# Substitutions in an antibody Fv against a cyanobacterial winged helix-turn-helix protein

The target was a winged helix-turn-helix domain-containing protein from Cyanophyceae, possibly a single domain of it: MTYIKIITPTPGLNTKERVLQIIENRETGITIKEMSQKVNRPVSMLQICLKQLISAKKVRARKSKVSNNLIYYPRTN

The starting Fv, numbered sequentially along each chain, was: VH: QVQLQESGPGLVKPSETLSLTCTVSGGSIRNYELSWVRQPPGKGLEWIGYIFDSGTTNYNPSLKSRLTISVDMSKSQFSLTLSSATAADTAVYYCAREDDPSLSDALAYWGQGTLVTVSS VL: DIVMTQSPLSLPVTPGEPASISCRSSQSLLFIDGDNLLAWYLQKPGQSPQLLIYLASDRASGVPDRFSGSGSGTDFTLKISRVEAEDVGVYYCMQALQAPYTFGQGTRLEIK

A model of the two together, with the target as the first chain:
Amino acid sequence: MTYIKIITPTPGLNTKERVLQIIENRETGITIKEMSQKVNRPVSMLQICLKQLISAKKVRARKSKVSNNLIYYPRTN
Amino acid sequence: QVQLQESGPGLVKPSETLSLTCTVSGGSIRNYELSWVRQPPGKGLEWIGYIFDSGTTNYNPSLKSRLTISVDMSKSQFSLTLSSATAADTAVYYCAREDDPSLSDALAYWGQGTLVTVSS
Amino acid sequence: DIVMTQSPLSLPVTPGEPASISCRSSQSLLFIDGDNLLAWYLQKPGQSPQLLIYLASDRASGVPDRFSGSGSGTDFTLKISRVEAEDVGVYYCMQALQAPYTFGQGTRLEIK
Repeated sequence: MTYIKIITPTPGLNTKERVLQIIENRETGITIKEMSQKVNRPVSMLQICLKQLISAKKVRARKSKVSNNLIYYPRTN
Repeated sequence: QVQLQESGPGLVKPSETLSLTCTVSGGSIRNYELSWVRQPPGKGLEWIGYIFDSGTTNYNPSLKSRLTISVDMSKSQFSLTLSSATAADTAVYYCAREDDPSLSDALAYWGQGTLVTVSS
Repeated sequence: DIVMTQSPLSLPVTPGEPASISCRSSQSLLFIDGDNLLAWYLQKPGQSPQLLIYLASDRASGVPDRFSGSGSGTDFTLKISRVEAEDVGVYYCMQALQAPYTFGQGTRLEIK
């Protein structure tokens, strides 16, 4: 028997959930500029999402020593 | 396991250039903060500076005018030069590397240190 | 520069008893994400420094759980619940919030 799974886009993910999902899939870190290329939302909305995720202890931030931009990482603890 | 080893002359004459190389084995230098720290005999630790494989550096302002840190990716090495050496530069010199840039800039791996004496 | 001040500078301890070392910074080490960018190192006699604690409270790999770090902002503490002979050496705190990275003066722990 061949099981055929209908693959649909993940409906209903809010921007915060999508941002977290992207960060969790990129353990080497991501900048807000890189995030804006993956999520079609205003940077100001992405900043709010990141602040909320940091406050919720789901994300950590570090300053890049090369560019001085913030890099966002998943928080595993 | 990541291992770091300092090498270079142990004796430097005043006004000459102090030069050291750190060789990293058992791990990568790519995308890691690579640091130099020194310790005058019987005294505390002083951070000298760091370099990334990109060539980006940051130097302790107290040494910046005389200091160069460089990296050689093909040899897995990074180096320190300190020009116009004086007796105040006599110290054990350590190279060090961070463990995980996502966590902190803490220095997880250290070389064994090499004493450099600046004496006439 | 961020000044790091340790106390005490000399700490004689009887084996099996607790020890506590204070480290204070001239400005807050709290980064925007809530982490404190402070590390503790032990330099045993004749050896290189070794990392004990990072992010104020996280133990480095292989560090026994009798070592614990605490504190936030400008006031940090390293505790050893029961001192052992191998714990002898000089303990340093270091801030890595901003360059130049700076160490405390060190606390020499000795068995008496």

All structures and binding changes described here are computational predictions rather than experimental observations.

1. The first mutant carried VH Pro101→Val in CDR-H3, where the proline grazed target Arg62 and Tyr73. It was predicted to bind worse than the starting design, which remained the incumbent. No reliable pose emerged. Proline restricts the backbone, so its ring may have helped to shape the loop.

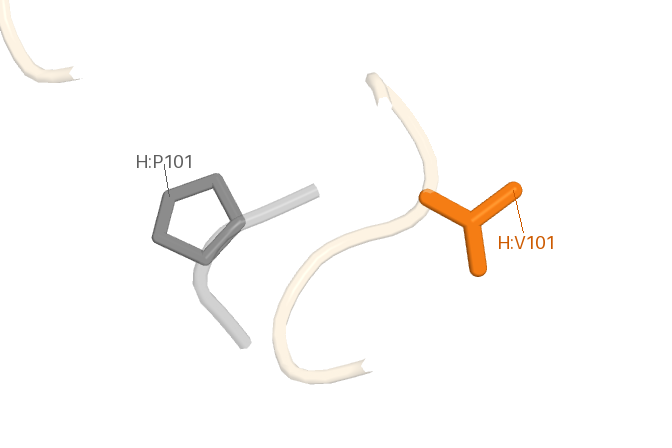
VH Pro101→Val overlaid on the earlier pose, with the old side chain gray and the new one orange; target residues, blue in the close-ups, are too distant to appear. Dashes in these pictures mark polar contacts in a single prediction; the text goes by what most predictions agree on, which may be fewer bonds.

2. In VH Thr56→Ile/VL Tyr101→Val, the threonine had rested against target Val66, and the tyrosine had brushed target Lys65. The pair was predicted to destabilize the complex and was dropped. Its binding geometry was uncertain. Each substitution removed a hydroxyl group near this target loop, but either could have caused the loss.

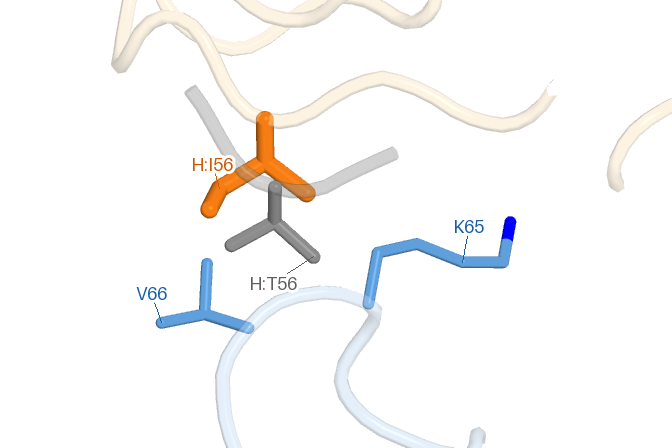
VH Thr56→Ile beside target Lys65 and Val66.

3. VH Ser102→Thr/VL Phe31→Met altered a serine lying against target Tyr73 and a ring nestled among target Ala61, Arg62 and Leu70. Predicted binding was worse, and the mutant could not be placed with confidence. Flexible methionine may have substituted poorly for a flat ring, although the added methyl group of threonine could also have interfered.

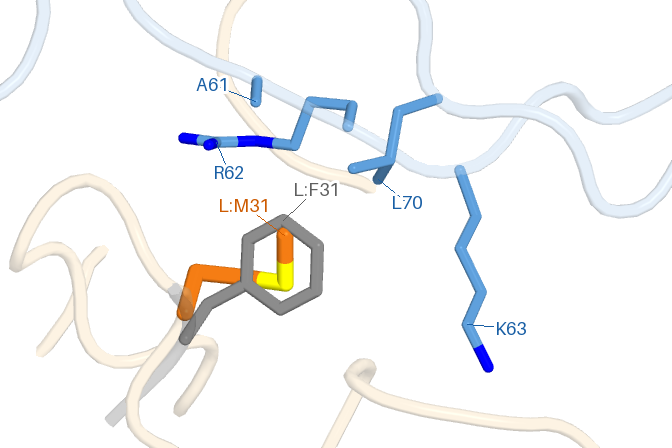
VL Phe31→Met among target Ala61, Arg62, Lys63 and Leu70.

4. VH Ser102→Thr/VL Tyr101→His combined changes at the serine next to target Tyr73 and the tyrosine at the edge of target Lys65. This mutant was predicted to bind worse than the incumbent and had no dependable pose. Threonine was common to this mutant and the previous one, but it was never tested alone, so its role remained unresolved.

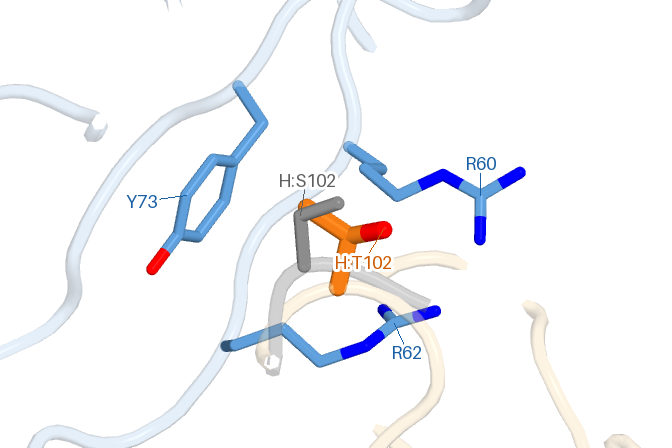
VH Ser102→Thr near target Arg60, Arg62 and Tyr73.

5. VH Asp105→Lys reversed the charge of a CDR-H3 residue that formed a salt bridge with target Lys65. The substitution was predicted to destabilize the complex severely, and no trustworthy pose was found. It probably replaced an attraction with repulsion between positive side chains.

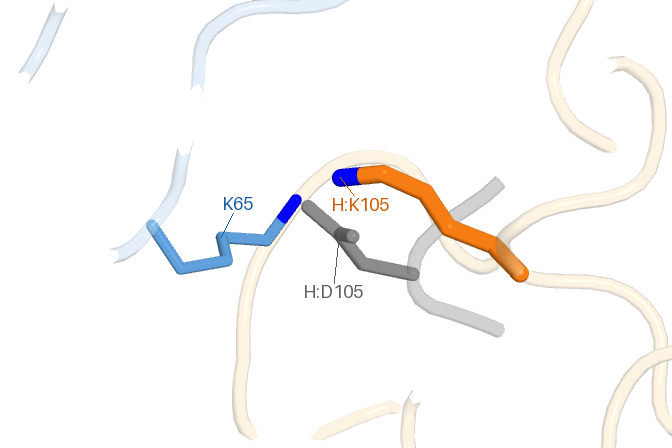
VH Asp105→Lys and target Lys65.

6. VL Asp35→Asn changed a CDR-L1 aspartate that made salt bridges with target Arg60, Arg62 and Arg75. The mutant was predicted to bind worse, and its placement was uncertain. Asparagine keeps roughly the size of aspartate and can form hydrogen bonds, so the result suggested that the arginine cluster favored the negative charge itself.

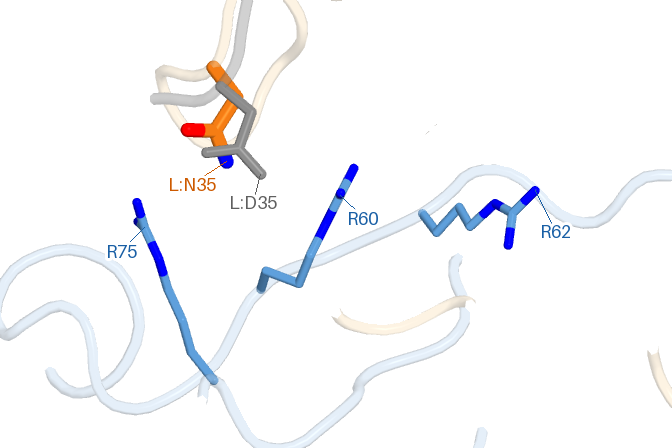
VL Asp35→Asn facing target Arg60, Arg62 and Arg75.

7. VH Tyr32→Gln/VH Leu34→Trp replaced two CDR-H1 residues with no persistent target contact. Together they were predicted to stabilize the complex, and this mutant became the incumbent. Neither new residue engaged the target steadily. Elsewhere, VL Phe31 gained packing against target Lys63, while VL Asp33 lost its packing against target Ala61. An indirect effect on loop support was possible, but the contacts did not explain the gain or assign it to either substitution.

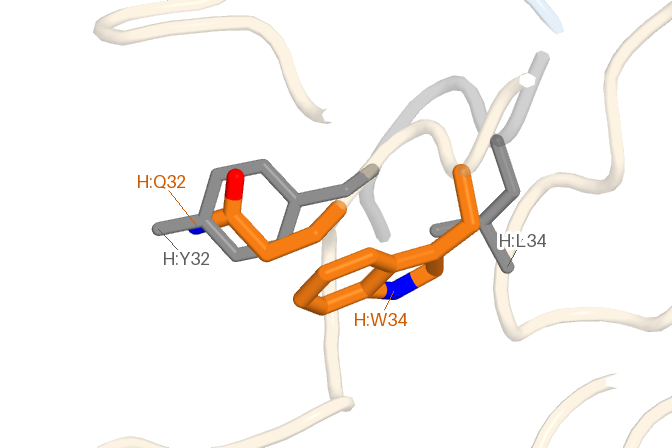
VH Tyr32→Gln/VH Leu34→Trp, with no target residue near enough to draw.

8. On this new background, VH Phe52→Leu/VL Phe31→Val exchanged aromatic rings for smaller aliphatic groups. VH Phe52 had covered target Lys65 and Val66, and VL Phe31 had contacted target Ala61, Arg62, Lys63 and Leu70. Far worse binding was predicted, with no well-defined pose. Lost packing surface was a likely cause, though the two contributions could not be separated.

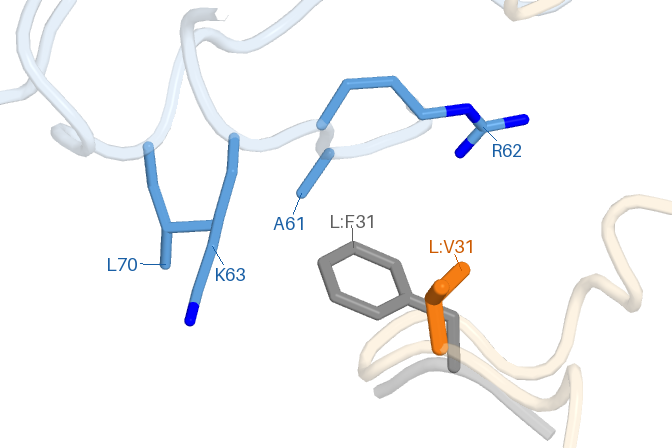
VL Phe31→Val among target Ala61, Arg62, Lys63 and Leu70.

9. VL Asp35→Tyr put an aromatic side chain in place of the carboxylate paired with target Arg60, Arg62 and Arg75. It was predicted to destabilize the complex greatly, leaving the geometry unresolved. Tyrosine can stack against arginine, but here that apparently could not make up for the lost charge, and its bulk may have added crowding.

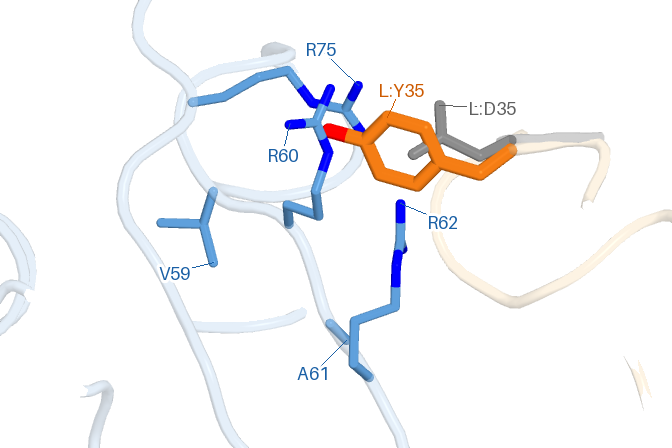
VL Asp35→Tyr overlaid on the earlier pose, near target Arg60, Arg62 and Arg75.

10. VH Glu33→Asp/VL Asp35→Thr shortened an acid that bridged to target Lys65 and neutralized the one facing target Arg60, Arg62 and Arg75. The mutant was predicted to bind much worse and gave no credible pose. The result fitted a need for charge at VL position 35, although the shorter VH side chain may also have struggled to reach the lysine.

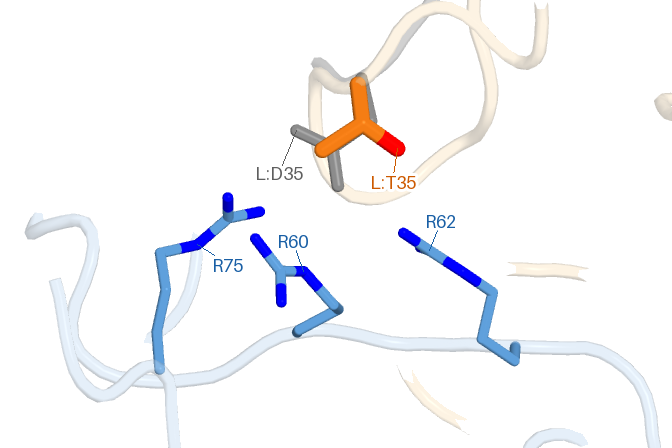
VL Asp35→Thr overlaid on the earlier pose, beside target Arg60, Arg62 and Arg75.

11. VH Glu33→His/VH Asp105→Ala removed acids that each formed a salt bridge with target Lys65. Predicted binding fell below that of the incumbent. VH His33 lay against the lysine, VH Ala105 only skimmed it, and VH Phe52 no longer packed against it. VH Glu98 formed a new salt bridge to the same lysine, which apparently offered only partial compensation.

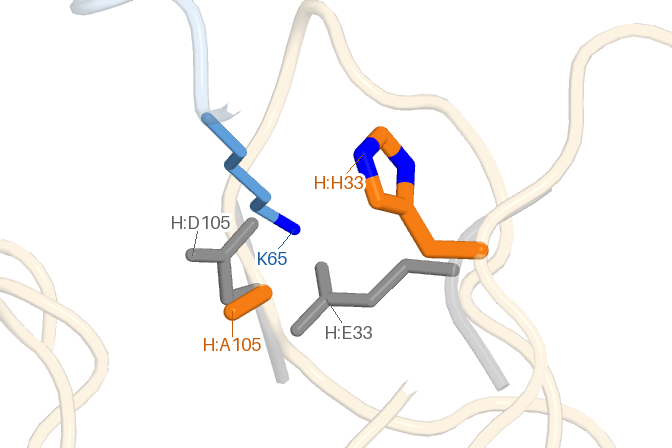
VH Glu33→His/VH Asp105→Ala around target Lys65.

12. VH Ser54→Gly/VL Asp35→Asn changed a CDR-H2 serine with no lasting target contact, along with the aspartate paired with target Arg60, Arg62 and Arg75. A large destabilization was predicted, and the pose was unreliable. Lost charge probably contributed again. Glycine may have loosened its loop, but the incumbent had changed since the asparagine was tested alone, preventing a clean comparison.

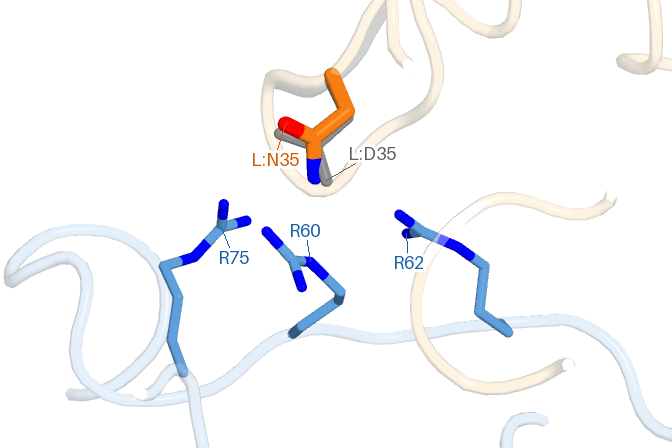
VL Asp35→Asn overlaid on the earlier pose, with target Arg60, Arg62 and Arg75.

13. In VH Phe52→Ser/VH Leu103→Ser, the ring had lain against target Lys65 and Val66, while the leucine backbone had hydrogen-bonded to target Arg62. This mutant was predicted to bind worse and was set aside. VH Ser103 kept the backbone bond, but VH Ser52 made no steady contact. VH Glu33 gained packing against target Lys65, and VL Phe31 lost it against target Lys63. The missing ring was a plausible cause, though the leucine side chain might also have mattered.

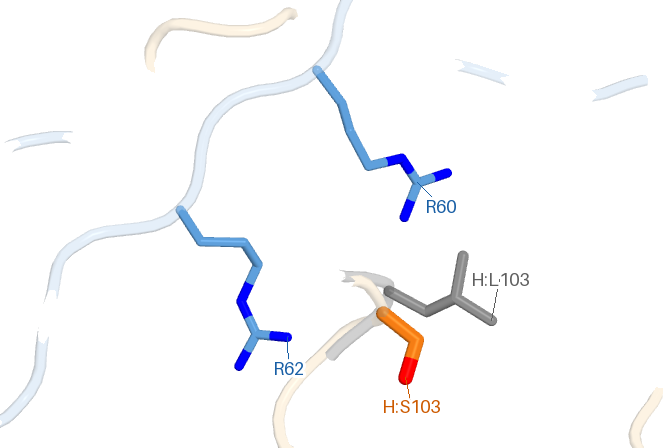
VH Leu103→Ser near target Arg60 and Arg62.

14. VL Leu37→Phe enlarged a CDR-L1 residue that had only glancing contact with target Arg62. The substitution was predicted to stabilize the complex and joined VH Gln32 and VH Trp34 in the new incumbent. The ring packed against that arginine, while VL Phe31 ceased to do so. A broad aromatic face probably suited the arginine better than leucine had, perhaps through a cation–π interaction.

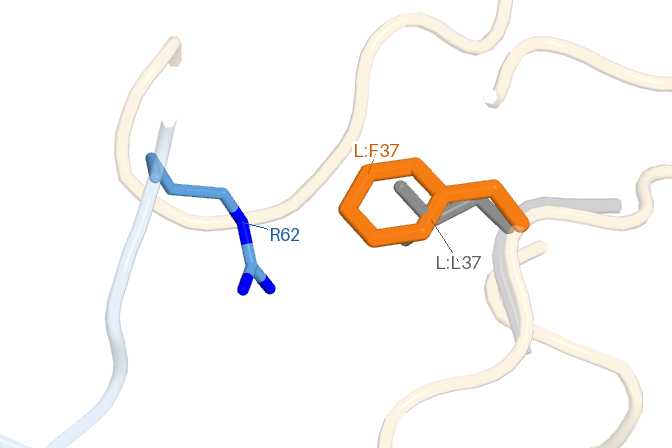
VL Leu37→Phe beside target Arg62.

15. VH Asp100→Ser/VH Leu107→Phe altered two CDR-H3 residues without sustained target contacts. The mutant was predicted to bind better than the incumbent and replaced it. Neither new side chain touched the target consistently, but their neighbors changed partners. The VH Pro101 backbone gained a hydrogen bond to target Arg60, and VH Leu103 packed against target Arg62 and Tyr73, while VH Ser102 lost its packing on that tyrosine. The pair may have reseated the loop, with neither substitution individually shown to be responsible.

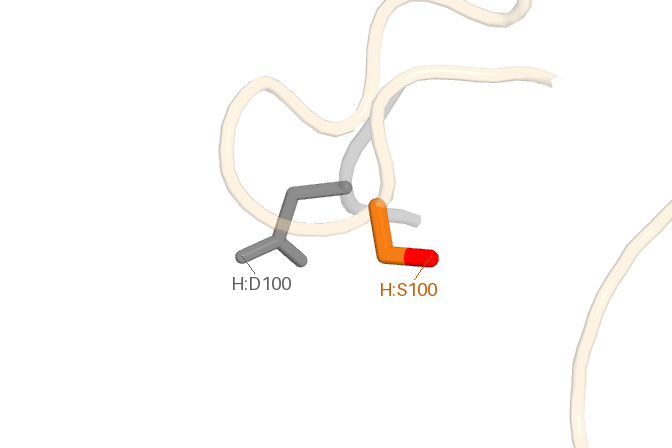
VH Asp100→Ser, with no target residue within drawing range.

The best design overall therefore carried VH Tyr32→Gln/VH Leu34→Trp/VH Asp100→Ser/VH Leu107→Phe/VL Leu37→Phe. It had a confidently modelled interface and was predicted to bind far better than the starting Fv.

Its sequence was: VH: QVQLQESGPGLVKPSETLSLTCTVSGGSIRNQEWSWVRQPPGKGLEWIGYIFDSGTTNYNPSLKSRLTISVDMSKSQFSLTLSSATAADTAVYYCAREDSPSLSDAFAYWGQGTLVTVSS VL: DIVMTQSPLSLPVTPGEPASISCRSSQSLLFIDGDNFLAWYLQKPGQSPQLLIYLASDRASGVPDRFSGSGSGTDFTLKISRVEAEDVGVYYCMQALQAPYTFGQGTRLEIK

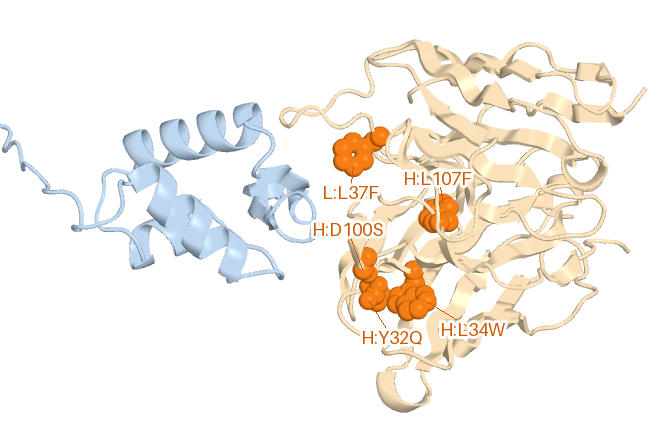
The final complex, with the target pale blue, the binder pale orange and the side chains changed from the start as orange spheres.

The predictions favored a binder that met this target's basic residues with acids and flanked them with aromatic rings. Around target Lys65, that meant acidic VH Glu33 and VH Asp105, a hydrogen bond from VL Tyr101, and VH Phe52 covering the lysine and target Val66. Target Arg62 and Arg75 called for the carboxylates of VL Asp33 and VL Asp35. VL Phe37 supplied a ring against target Arg62, and VL Phe31 another against target Ala61, Lys63 and Leu70.

In CDR-H3, the favored arrangement had backbone hydrogen bonds from VH Pro101 and VH Ser102 to target Arg60, and from VH Leu103 to target Arg62, with the leucine also packing against both arginines and target Tyr73. The paired substitutions at VH 32/34 and VH 100/107 were favored despite making no steady contact themselves. The predictions argued against neutralizing VL Asp35, placing a positive charge at VH 105, or exchanging VH Pro101 for valine. Replacing VH Phe52, VL Phe31 or VL Tyr101 also looked unfavorable, although that evidence came only from double mutants.